Fifteen Questions About a Minibinder for a Streptomyces Histidine Phosphatase Family Protein

The target is a histidine phosphatase family protein from Streptomyces.

Target sequence: MSVDVPRNIVLLRHAKADWPQVADHERPLAERGRQDAPAAGEWLAGHGFSPQLTLCSTATRTRETWKLVVHQLPHRPKTVYEDRLYDAPPGQIIEVINETPDEVTDLLVIGHNPGMQSVAELLVGTAEQEAQERISRGFPTAAVAVLRHTGSWKSVESGRTHLTEFWAPHE
Starting binder sequence: MDDFDEMDLEEQIAFYKEYLKNYKKALKKIKKLGKKLKNKRLEFKYNGKKISISANPYFGKRYYRQFTEEEKKLLQ

Predicted structure:
Amino acid sequence: MSVDVPRNIVLLRHAKADWPQVADHERPLAERGRQDAPAAGEWLAGHGFSPQLTLCSTATRTRETWKLVVHQLPHRPKTVYEDRLYDAPPGQIIEVINETPDEVTDLLVIGHNPGMQSVAELLVGTAEQEAQERISRGFPTAAVAVLRHTGSWKSVESGRTHLTEFWAPHE
Amino acid sequence: MDDFDEMDLEEQIAFYKEYLKNYKKALKKIKKLGKKLKNKRLEFKYNGKKISISANPYFGKRYYRQFTEEEKKLLQ
């Protein structure tokens, strides 16, 4: 797959989590989050986004989000549970993205704030106006940002992407 | 903290103050050992919950950035 192929980076913040008496890494989704995650999946499928690879944080809340999202997709992609995405600063998230094999054209990354919001802020150089207005209000749980990049995964860096879509449950 | 942006202002201020208190304690301990906090975790109790967050200074800077200039006056 050549560097001239357009690629999609889909950023998904996990859905709303609960906090029973467990460690942060093991927090499950809250009831609201179990309702929102399928909606994010339906939105992705309805807009023609079908990832070939999913990189998902190891936290329970991100795994549970992915399980609910993937049921809405036309087929199940290869999934990697990546501990470097748990509670990660944006530079670390970008390093993980840079490792993506070039044959992948549609990548889904499932992680946490503030990292997801910060990665979008760093990578976006240009944006569709409506998407930019929506993301400027924040990156809530279960929200999705779609970034387009023309070039290799190694070349993904600050300012290199175009924000094409932003969606969030409940606005 | 992943949930920081979901807190109201009073909660954000209270959490940020407790975060800084624990960050400063961790920093003093690590400096005595000649190490860095970058890859460590801060672990403490807050509002009956076990908080475990990255000690990477990026996160504290990010929490602070979310306050308006007026709200930053409340952090003193």
């Amino acid at each position: 797959m050549s560097v001239d192929v357009p690629r999609n980076i889909v950023l998904l913040r996990h859905a709303k989590a609960d906090w029973p008496q467990v460690a942060d890494h093991e927090r499950p989704l809250a009831e609201r989050g179990r309702q929102d995650a399928p909606a994010a999946g339906e939105w992705l499928a309805g807009h023609g986004f079908s990832p070939q690879l999913t990189l998902c944080s190891t936290a329970t809340r991100t795994r549970e989000t992915w399980k609910l999202v993937v049921h809405q997709l036309p087929h199940r992609p290869k999934t990697v549970y990546e501990d470097r995405l748990y509670d990660a600063p944006p530079g670390q998230i970008i390093e993980v993205i840079n490792e993506t094999p070039d044959e992948v054209t549609d990548l889904l990354v499932i992680g946490h704030n503030p990292g997801m919001q910060s990665v979008a802020e760093l990578l976006v150089g240009t944006a569709e106006q409506e998407a930019q207005e929506r993301i400027s209000r924040g990156f809530p749980t279960a929200a999705v940002a779609v970034l387009r990049h023309t070039g290799s995964w190694k070349s993904v860096e600050s300012g290199r992407t175009h924000l094409t879509e932003f969606w969030a449950p409940h606005e | 903290m992943d949930d920081f942006d979901e807190m109201d202002l009073e909660e954000q201020i209270a959490f940020y103050k407790e975060y800084l208190k624990n960050y400063k304690k961790a920093l003093k301990k690590i400096k005595k050992l000649g190490k860095k906090l970058k890859n460590k975790r801060l672990e403490f109790k807050y509002n009956g919950k076990k908080i475990s967050i990255s000690a990477n200074p990026y996160f504290g800077k990010r929490y602070y950035r979310q306050f308006t200039e007026e709200e930053k006056k409340l952090l003193q």

Structures and outcomes alike are computed, not measured: whether a design counts as a better or worse binder is judged from the interface in its predicted structure.

1. Q: The starting design is the first reference. What happens in the mutant D2L + R41E, which changes the binder's N-terminal loop and its first strand? In the reference, binder D2 forms salt bridges with target R13 and R61, hydrogen-bonds to H14 and H112 and packs on both, and bonds to the backbone of N113; its own backbone also bonds to R13. Binder R41 packs on target Y86 and forms a salt bridge with D87.

A: Predicted binding is sharply reduced, and the reference stays. The model gives no trustworthy placement for the mutant, so no new contacts can be read. Leucine cannot replace the charge of D2, and glutamate reverses that of R41, so lost charge pairing is a likely reason. The pair does not show which substitution matters more.

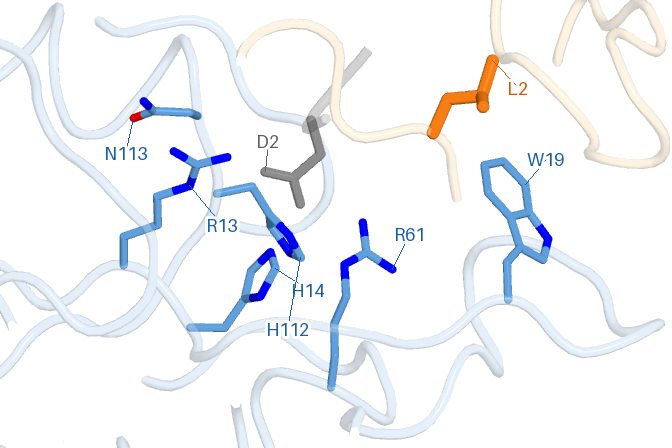
The mutant D2L laid onto the earlier design's pose, with the old side chain in gray, the new one in orange and target residues R13, H14, W19, R61, H112 and N113 in blue. Here and below, any dashes link polar atoms that lie close in one sampled model; the discussion ignores those that don't recur across predictions.

2. Q: What does Y58W + F59Y do on the binder's second helix? In the reference, Y58 packs on target P89 and P90 and hydrogen-bonds to S118, while its neighbor F59 packs on A88, P89 and P114.

A: The mutant is computed to be strongly unfavorable, and the reference is kept. Its predicted pose is too uncertain to yield contacts. Both new residues are still aromatic, so loss of aromaticity is not the explanation. F59Y does add a polar hydroxyl to a residue that had only nonpolar packing, which may contribute, but the two substitutions are not separated here.

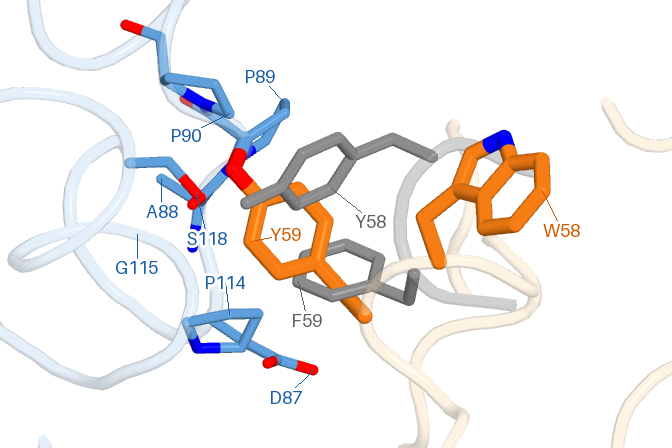
The substitutions Y58W and F59Y, with target residues D87, A88, P89, P90, P114, G115 and S118.

3. Q: How does D2N + F59S fare? The reference still has D2 in its loop, paired with target R13 and R61 and bonded to H14, H112 and the backbone of N113. It also has F59 on helix 2, against A88, P89 and P114.

A: Predicted affinity falls by a large margin, so neither substitution is carried forward. Again the model offers no dependable pose. Asparagine is close to aspartate in size but carries no negative charge, and serine is much smaller and more polar than phenylalanine. Either loss could plausibly hurt, and the mutant does not say which one does.

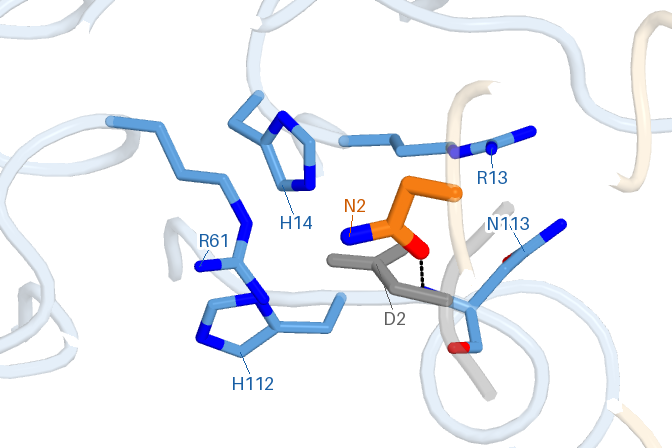
The substitution D2N, with target residues R13, H14, R61, H112 and N113.

4. Q: What if R41E is made alone? In the reference, R41 on strand 1 packs on target Y86 and forms a salt bridge with D87.

A: On its own, this substitution sharply reduces predicted binding, and the reference does not change. No reliable contacts can be described for E41. The likely reason is charge: glutamate puts a negative side chain where a positive one had been paired with the negative D87. Because this single change is so costly, the first mutant's fall says little about D2L by itself.

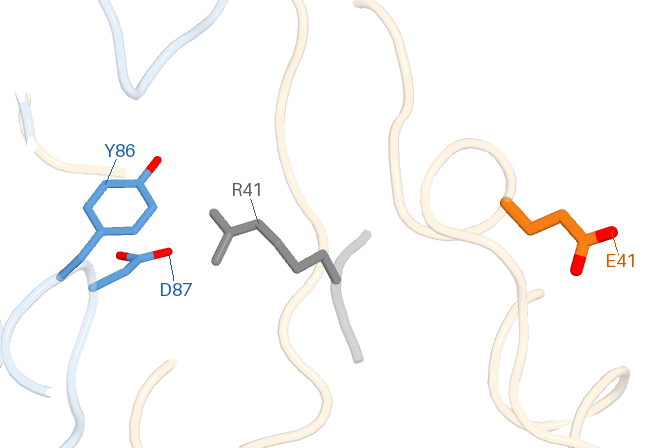
The mutant R41E laid onto the earlier design's pose, with target residues Y86 and D87.

5. Q: What follows from K50N + R65S? In the reference, K50 on strand 2 makes only slight contact with target W19 and D24, while R65 on helix 2 forms a salt bridge with E121.

A: Predicted binding is improved, and this mutant becomes the new reference, with N50 and S65 carried forward. The contacts do not explain the gain. N50 has only a light touch on W19, S65 has no lasting contact with the target, and binder R62 loses its hydrogen bond to Q117. The credit cannot be divided between the two substitutions, though the salt bridge from R65 is evidently not essential to the prediction.

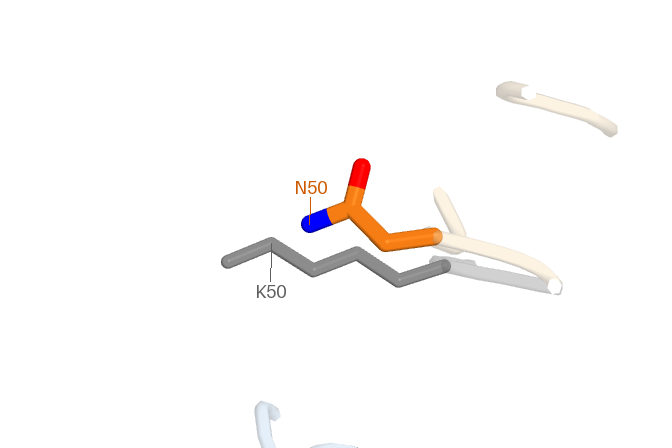
The substitution K50N, with no target residue close enough to be drawn.

6. Q: What does D5E + Y58A do to the new reference? There, D5 in the N-terminal loop forms a salt bridge with target R13 and hydrogen-bonds to N113. Y58 packs on P89, P90, P114 and S118, and hydrogen-bonds to S118 and to the backbone of P114.

A: The mutant is computed to be strongly unfavorable, so the reference stands. Its pose cannot be trusted, and its contacts remain unknown. D5E keeps the negative charge but lengthens the side chain, whereas Y58A removes an entire aromatic ring. Loss of that ring is a reasonable suspect, though D5E may share the blame.

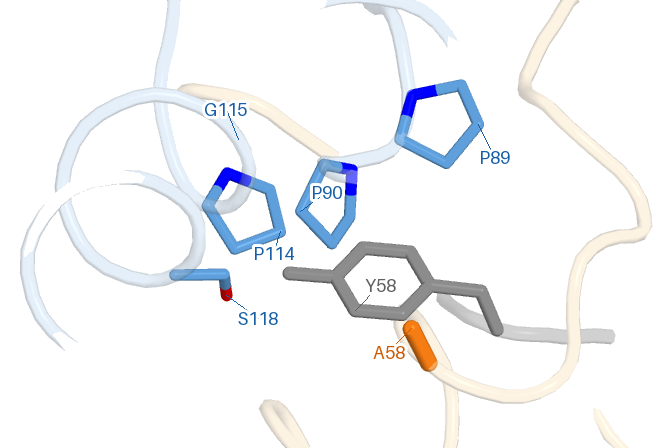
The substitution Y58A, with target residues P89, P90, P114, G115 and S118.

7. Q: What does S54P change on strand 2? In the reference, the backbone of S54 hydrogen-bonds to target D87.

A: Predicted affinity rises, and P54 is carried into a new reference. The backbone hydrogen bond gives way to packing of P54 on D87. Elsewhere, binder D3 now packs on W19 and the backbone of G48 bonds to Q21, while F59 loses its packing on A88 and D2 comes close to the like-charged D87. The added contacts at W19 and Q21 may outweigh the losses.

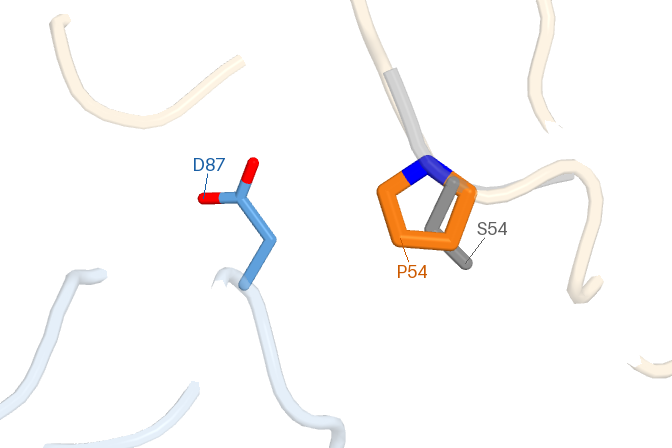
The substitution S54P, with target residue D87.

8. Q: Is tryptophan a fair exchange for tyrosine when Y58W is made alone? In the reference, Y58 packs on target P89, P90, P114 and S118, and hydrogen-bonds to S118 and to the backbone of P114 and G115.

A: Predicted binding is essentially unchanged, and the reference keeps Y58. W58 packs on the same four residues but makes none of the tyrosine's hydrogen bonds, and binder E6 loses its bond to T141. Tryptophan's larger aromatic surface may offset the lost polar contacts.

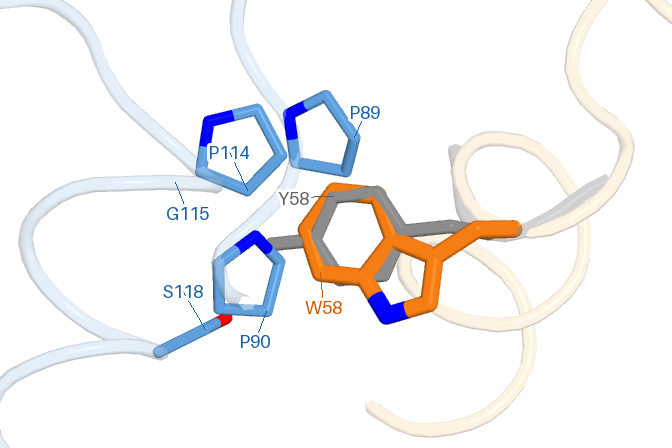
The substitution Y58W, with target residues P89, P90, P114, G115 and S118.

9. Q: What happens when two strand 2 positions return to their starting residues, in N50K + P54S? In the reference, the side chain of N50 hydrogen-bonds to the backbone of target V22, and P54 packs on D87.

A: Predicted binding is reduced, and the reference retains N50 and P54. K50 lies only lightly against W19 and D24, and S54 recovers its backbone hydrogen bond to D87. F59 regains packing on A88, but D3 no longer packs on W19 and E6 loses its bond to T141. The lost N50 bond may contribute, as may the return to serine, since S54P alone was predicted to help.

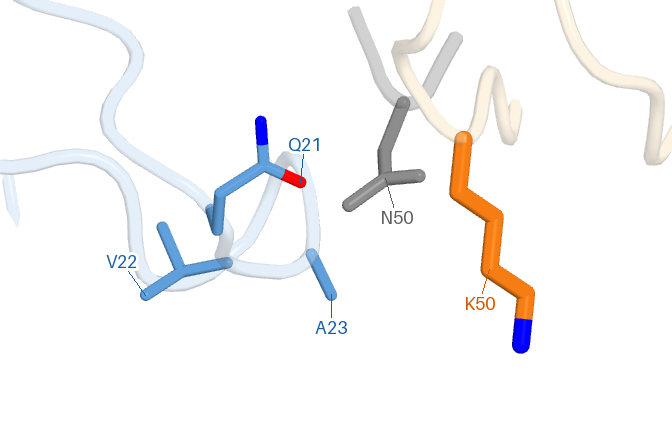
The substitution N50K, with target residues Q21, V22 and A23.

10. Q: Can an aromatic residue serve in the N-terminal loop, as in D3F? In the reference, D3 packs on target W19 and forms a salt bridge with R27.

A: The substitution is computed to be unfavorable, and D3 remains in the reference. F3 still packs on W19 but cannot pair with R27. Around it, D2 loses its salt bridge with R13, E6 its hydrogen bond to T141, and Y58 its bond to the backbone of G115. The simplest inference is that a nonpolar ring does not make up for the missing negative charge.

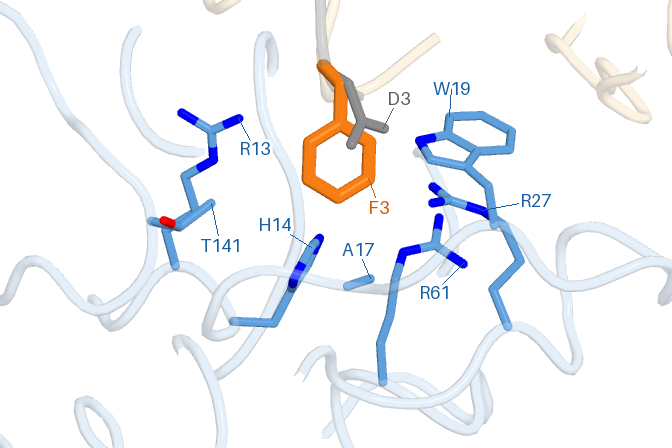
The substitution D3F, with target residues R13, H14, A17, W19, R27, R61 and T141.

11. Q: What does D3G + R41H do? In the reference, D3 packs on target W19 and pairs with R27, while R41 packs on and hydrogen-bonds to Y86 and forms a salt bridge with D87.

A: Predicted affinity falls, so the reference is unchanged. G3 has little more than a slight contact with R13. H41 still packs on Y86, but its hydrogen bond there and its salt bridge with D87 are gone. D2 gains packing on N113 and moves out of close range of D87, yet it loses its salt bridge with R61 and its bond to H112. Fewer charge pairs are a likely reason, with the two substitutions' shares unknown.

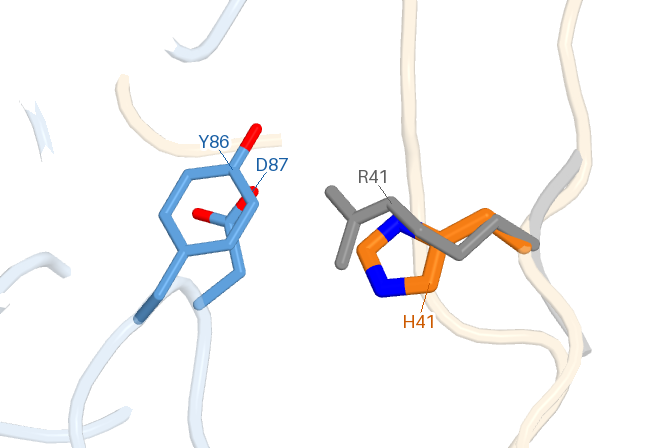
The substitution R41H, with target residues Y86 and D87.

12. Q: What happens when Y58W is joined by a nearby loop change, in A55L + Y58W? In the reference, A55 has no lasting contact with the target, and Y58 packs on P89, P90, P114 and S118 while bonding to S118 and to the backbone of P114 and G115.

A: Predicted binding is improved, and both substitutions enter the new reference. L55 also has no lasting target contact. W58 keeps the tyrosine's packing without its hydrogen bonds, and E6 again loses its bond to T141. Since Y58W alone made no real difference in this same reference, the gain points to A55L, or to the two acting together. The contacts do not show how.

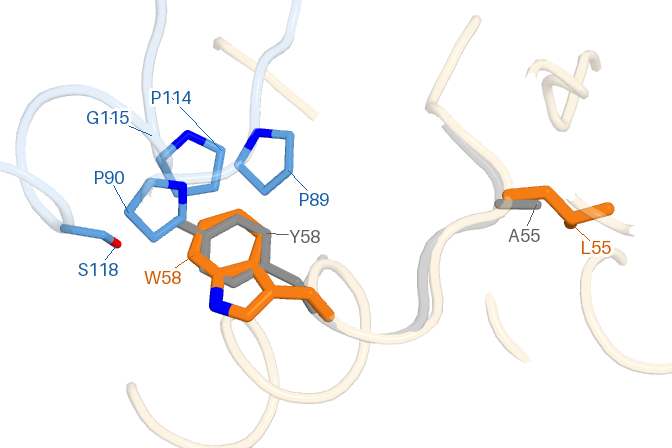
The substitutions Y58W and A55L, with target residues P89, P90, P114, G115 and S118.

13. Q: How does K45Y + P54R fare? In the reference, K45 on strand 1 hydrogen-bonds to target Q21, and P54 on strand 2 packs on D87.

A: Predicted binding is sharply reduced, and the reference is kept. The model finds no dependable pose, so the fate of each contact is unknown. An arginine at 54 might be expected to attract the negative D87, so simple charge pairing does not explain the result. Nor can the pair show whether K45Y or P54R does more harm.

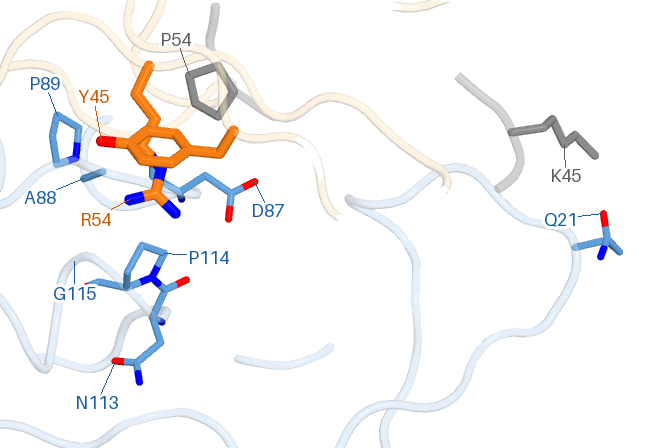
The mutant P54R + K45Y laid onto the earlier design's pose, with target residues Q21, D87, A88, P89, N113, P114 and G115.

14. Q: What do the aliphatic residues in K49I + F59L do? In the reference, K49 on strand 2 packs on target W19, and F59 on helix 2 packs on P89 and P114.

A: The mutant is computed to be unfavorable, and it is not carried forward. I49 still packs on W19, but L59 reaches only P114. N50 also loses its hydrogen bond to the backbone of V22, and S52 its packing on D24. The smaller, non-aromatic leucine probably covers less of the proline surface, though K49I could also play a part.

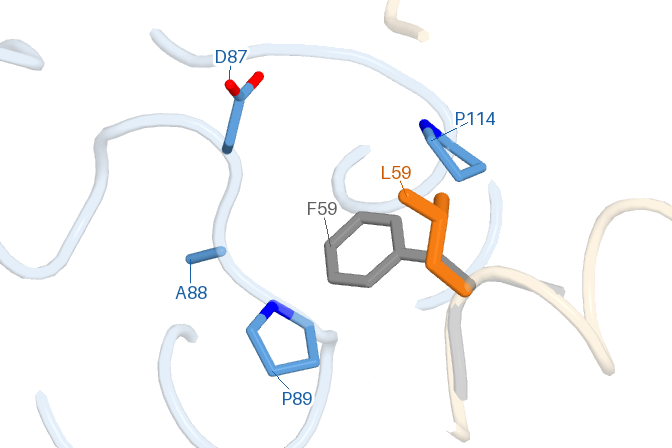
The substitution F59L, with target residues D87, A88, P89 and P114.

15. Q: What comes of P54D + Y63H? In the reference, P54 packs on target D87, while Y63 on helix 2 makes only slight contact with P114.

A: Predicted affinity falls by a large margin, leaving the reference as it was. There is no trustworthy pose from which to read new contacts. An aspartate near D87 would bring two negative charges together, a possible cause, but P54R also fared badly in its pair, so charge alone may not account for this position. The role of Y63H stays open.

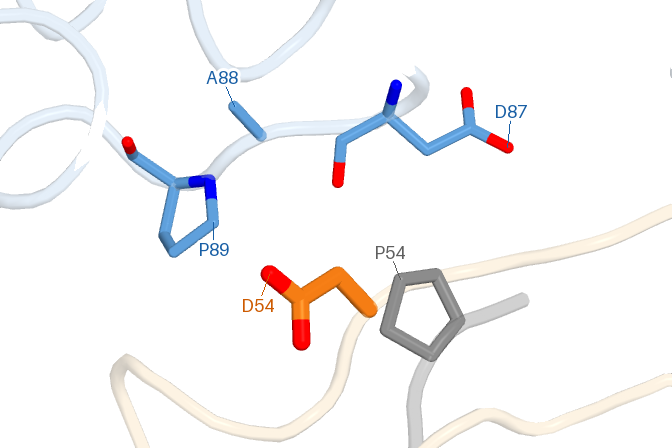
The mutant P54D laid onto the earlier design's pose, with target residues D87, A88 and P89.

The overall best is therefore the A55L + Y58W mutant, which also carries K50N, S54P and R65S. Its predicted binding is far better than that of the starting design.

Final binder sequence: MDDFDEMDLEEQIAFYKEYLKNYKKALKKIKKLGKKLKNKRLEFKYNGKNISIPLNPWFGKRYYSQFTEEEKKLLQ

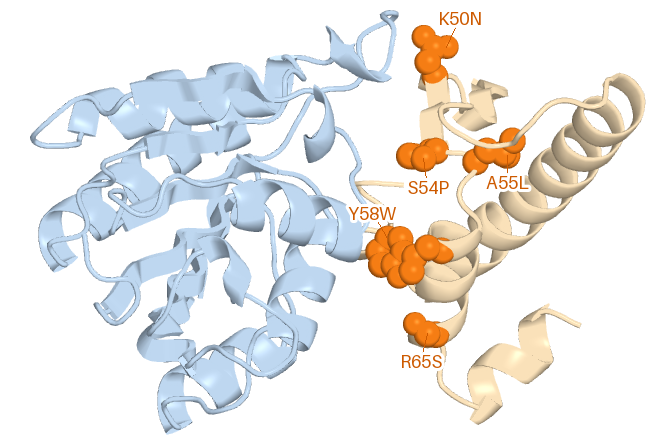
The whole final complex, with the target in pale blue, the binder in pale orange and the side chains that differ from the start shown as orange spheres.

Q: What does this target want from a binder?

A: The predictions favor negative charge in the N-terminal loop. There D2 meets R13 and R61, D3 meets R27, D5 meets R13 and E6 meets K16. The evidence is clearest at D3, where phenylalanine alone is unfavorable; D2 and D5 were changed only in pairs. On strand 1, keep a positive residue facing D87: R41E is strongly unfavorable by itself, and R41H is part of a weaker predicted binder.

On helix 2, the proline-rich surface of P89, P90 and P114 suits aromatic side chains. Tyrosine and tryptophan are roughly interchangeable at 58, while alanine appears only in a pair that fares badly. Phenylalanine is the safest choice at 59, since tyrosine, serine and leucine all occur in less favorable mutants, though always beside another change.

On strand 2, proline at 54 is favored over serine, and the pairs containing arginine or aspartate there do poorly. Asparagine at 50 is a reasonable choice, but its effect was never isolated. Leucine at 55 seems useful alongside W58 without touching the target, a reminder that visible contacts do not explain every predicted gain. Above all, avoid reversing the charge opposite D87 or giving up the negative charge opposite R27.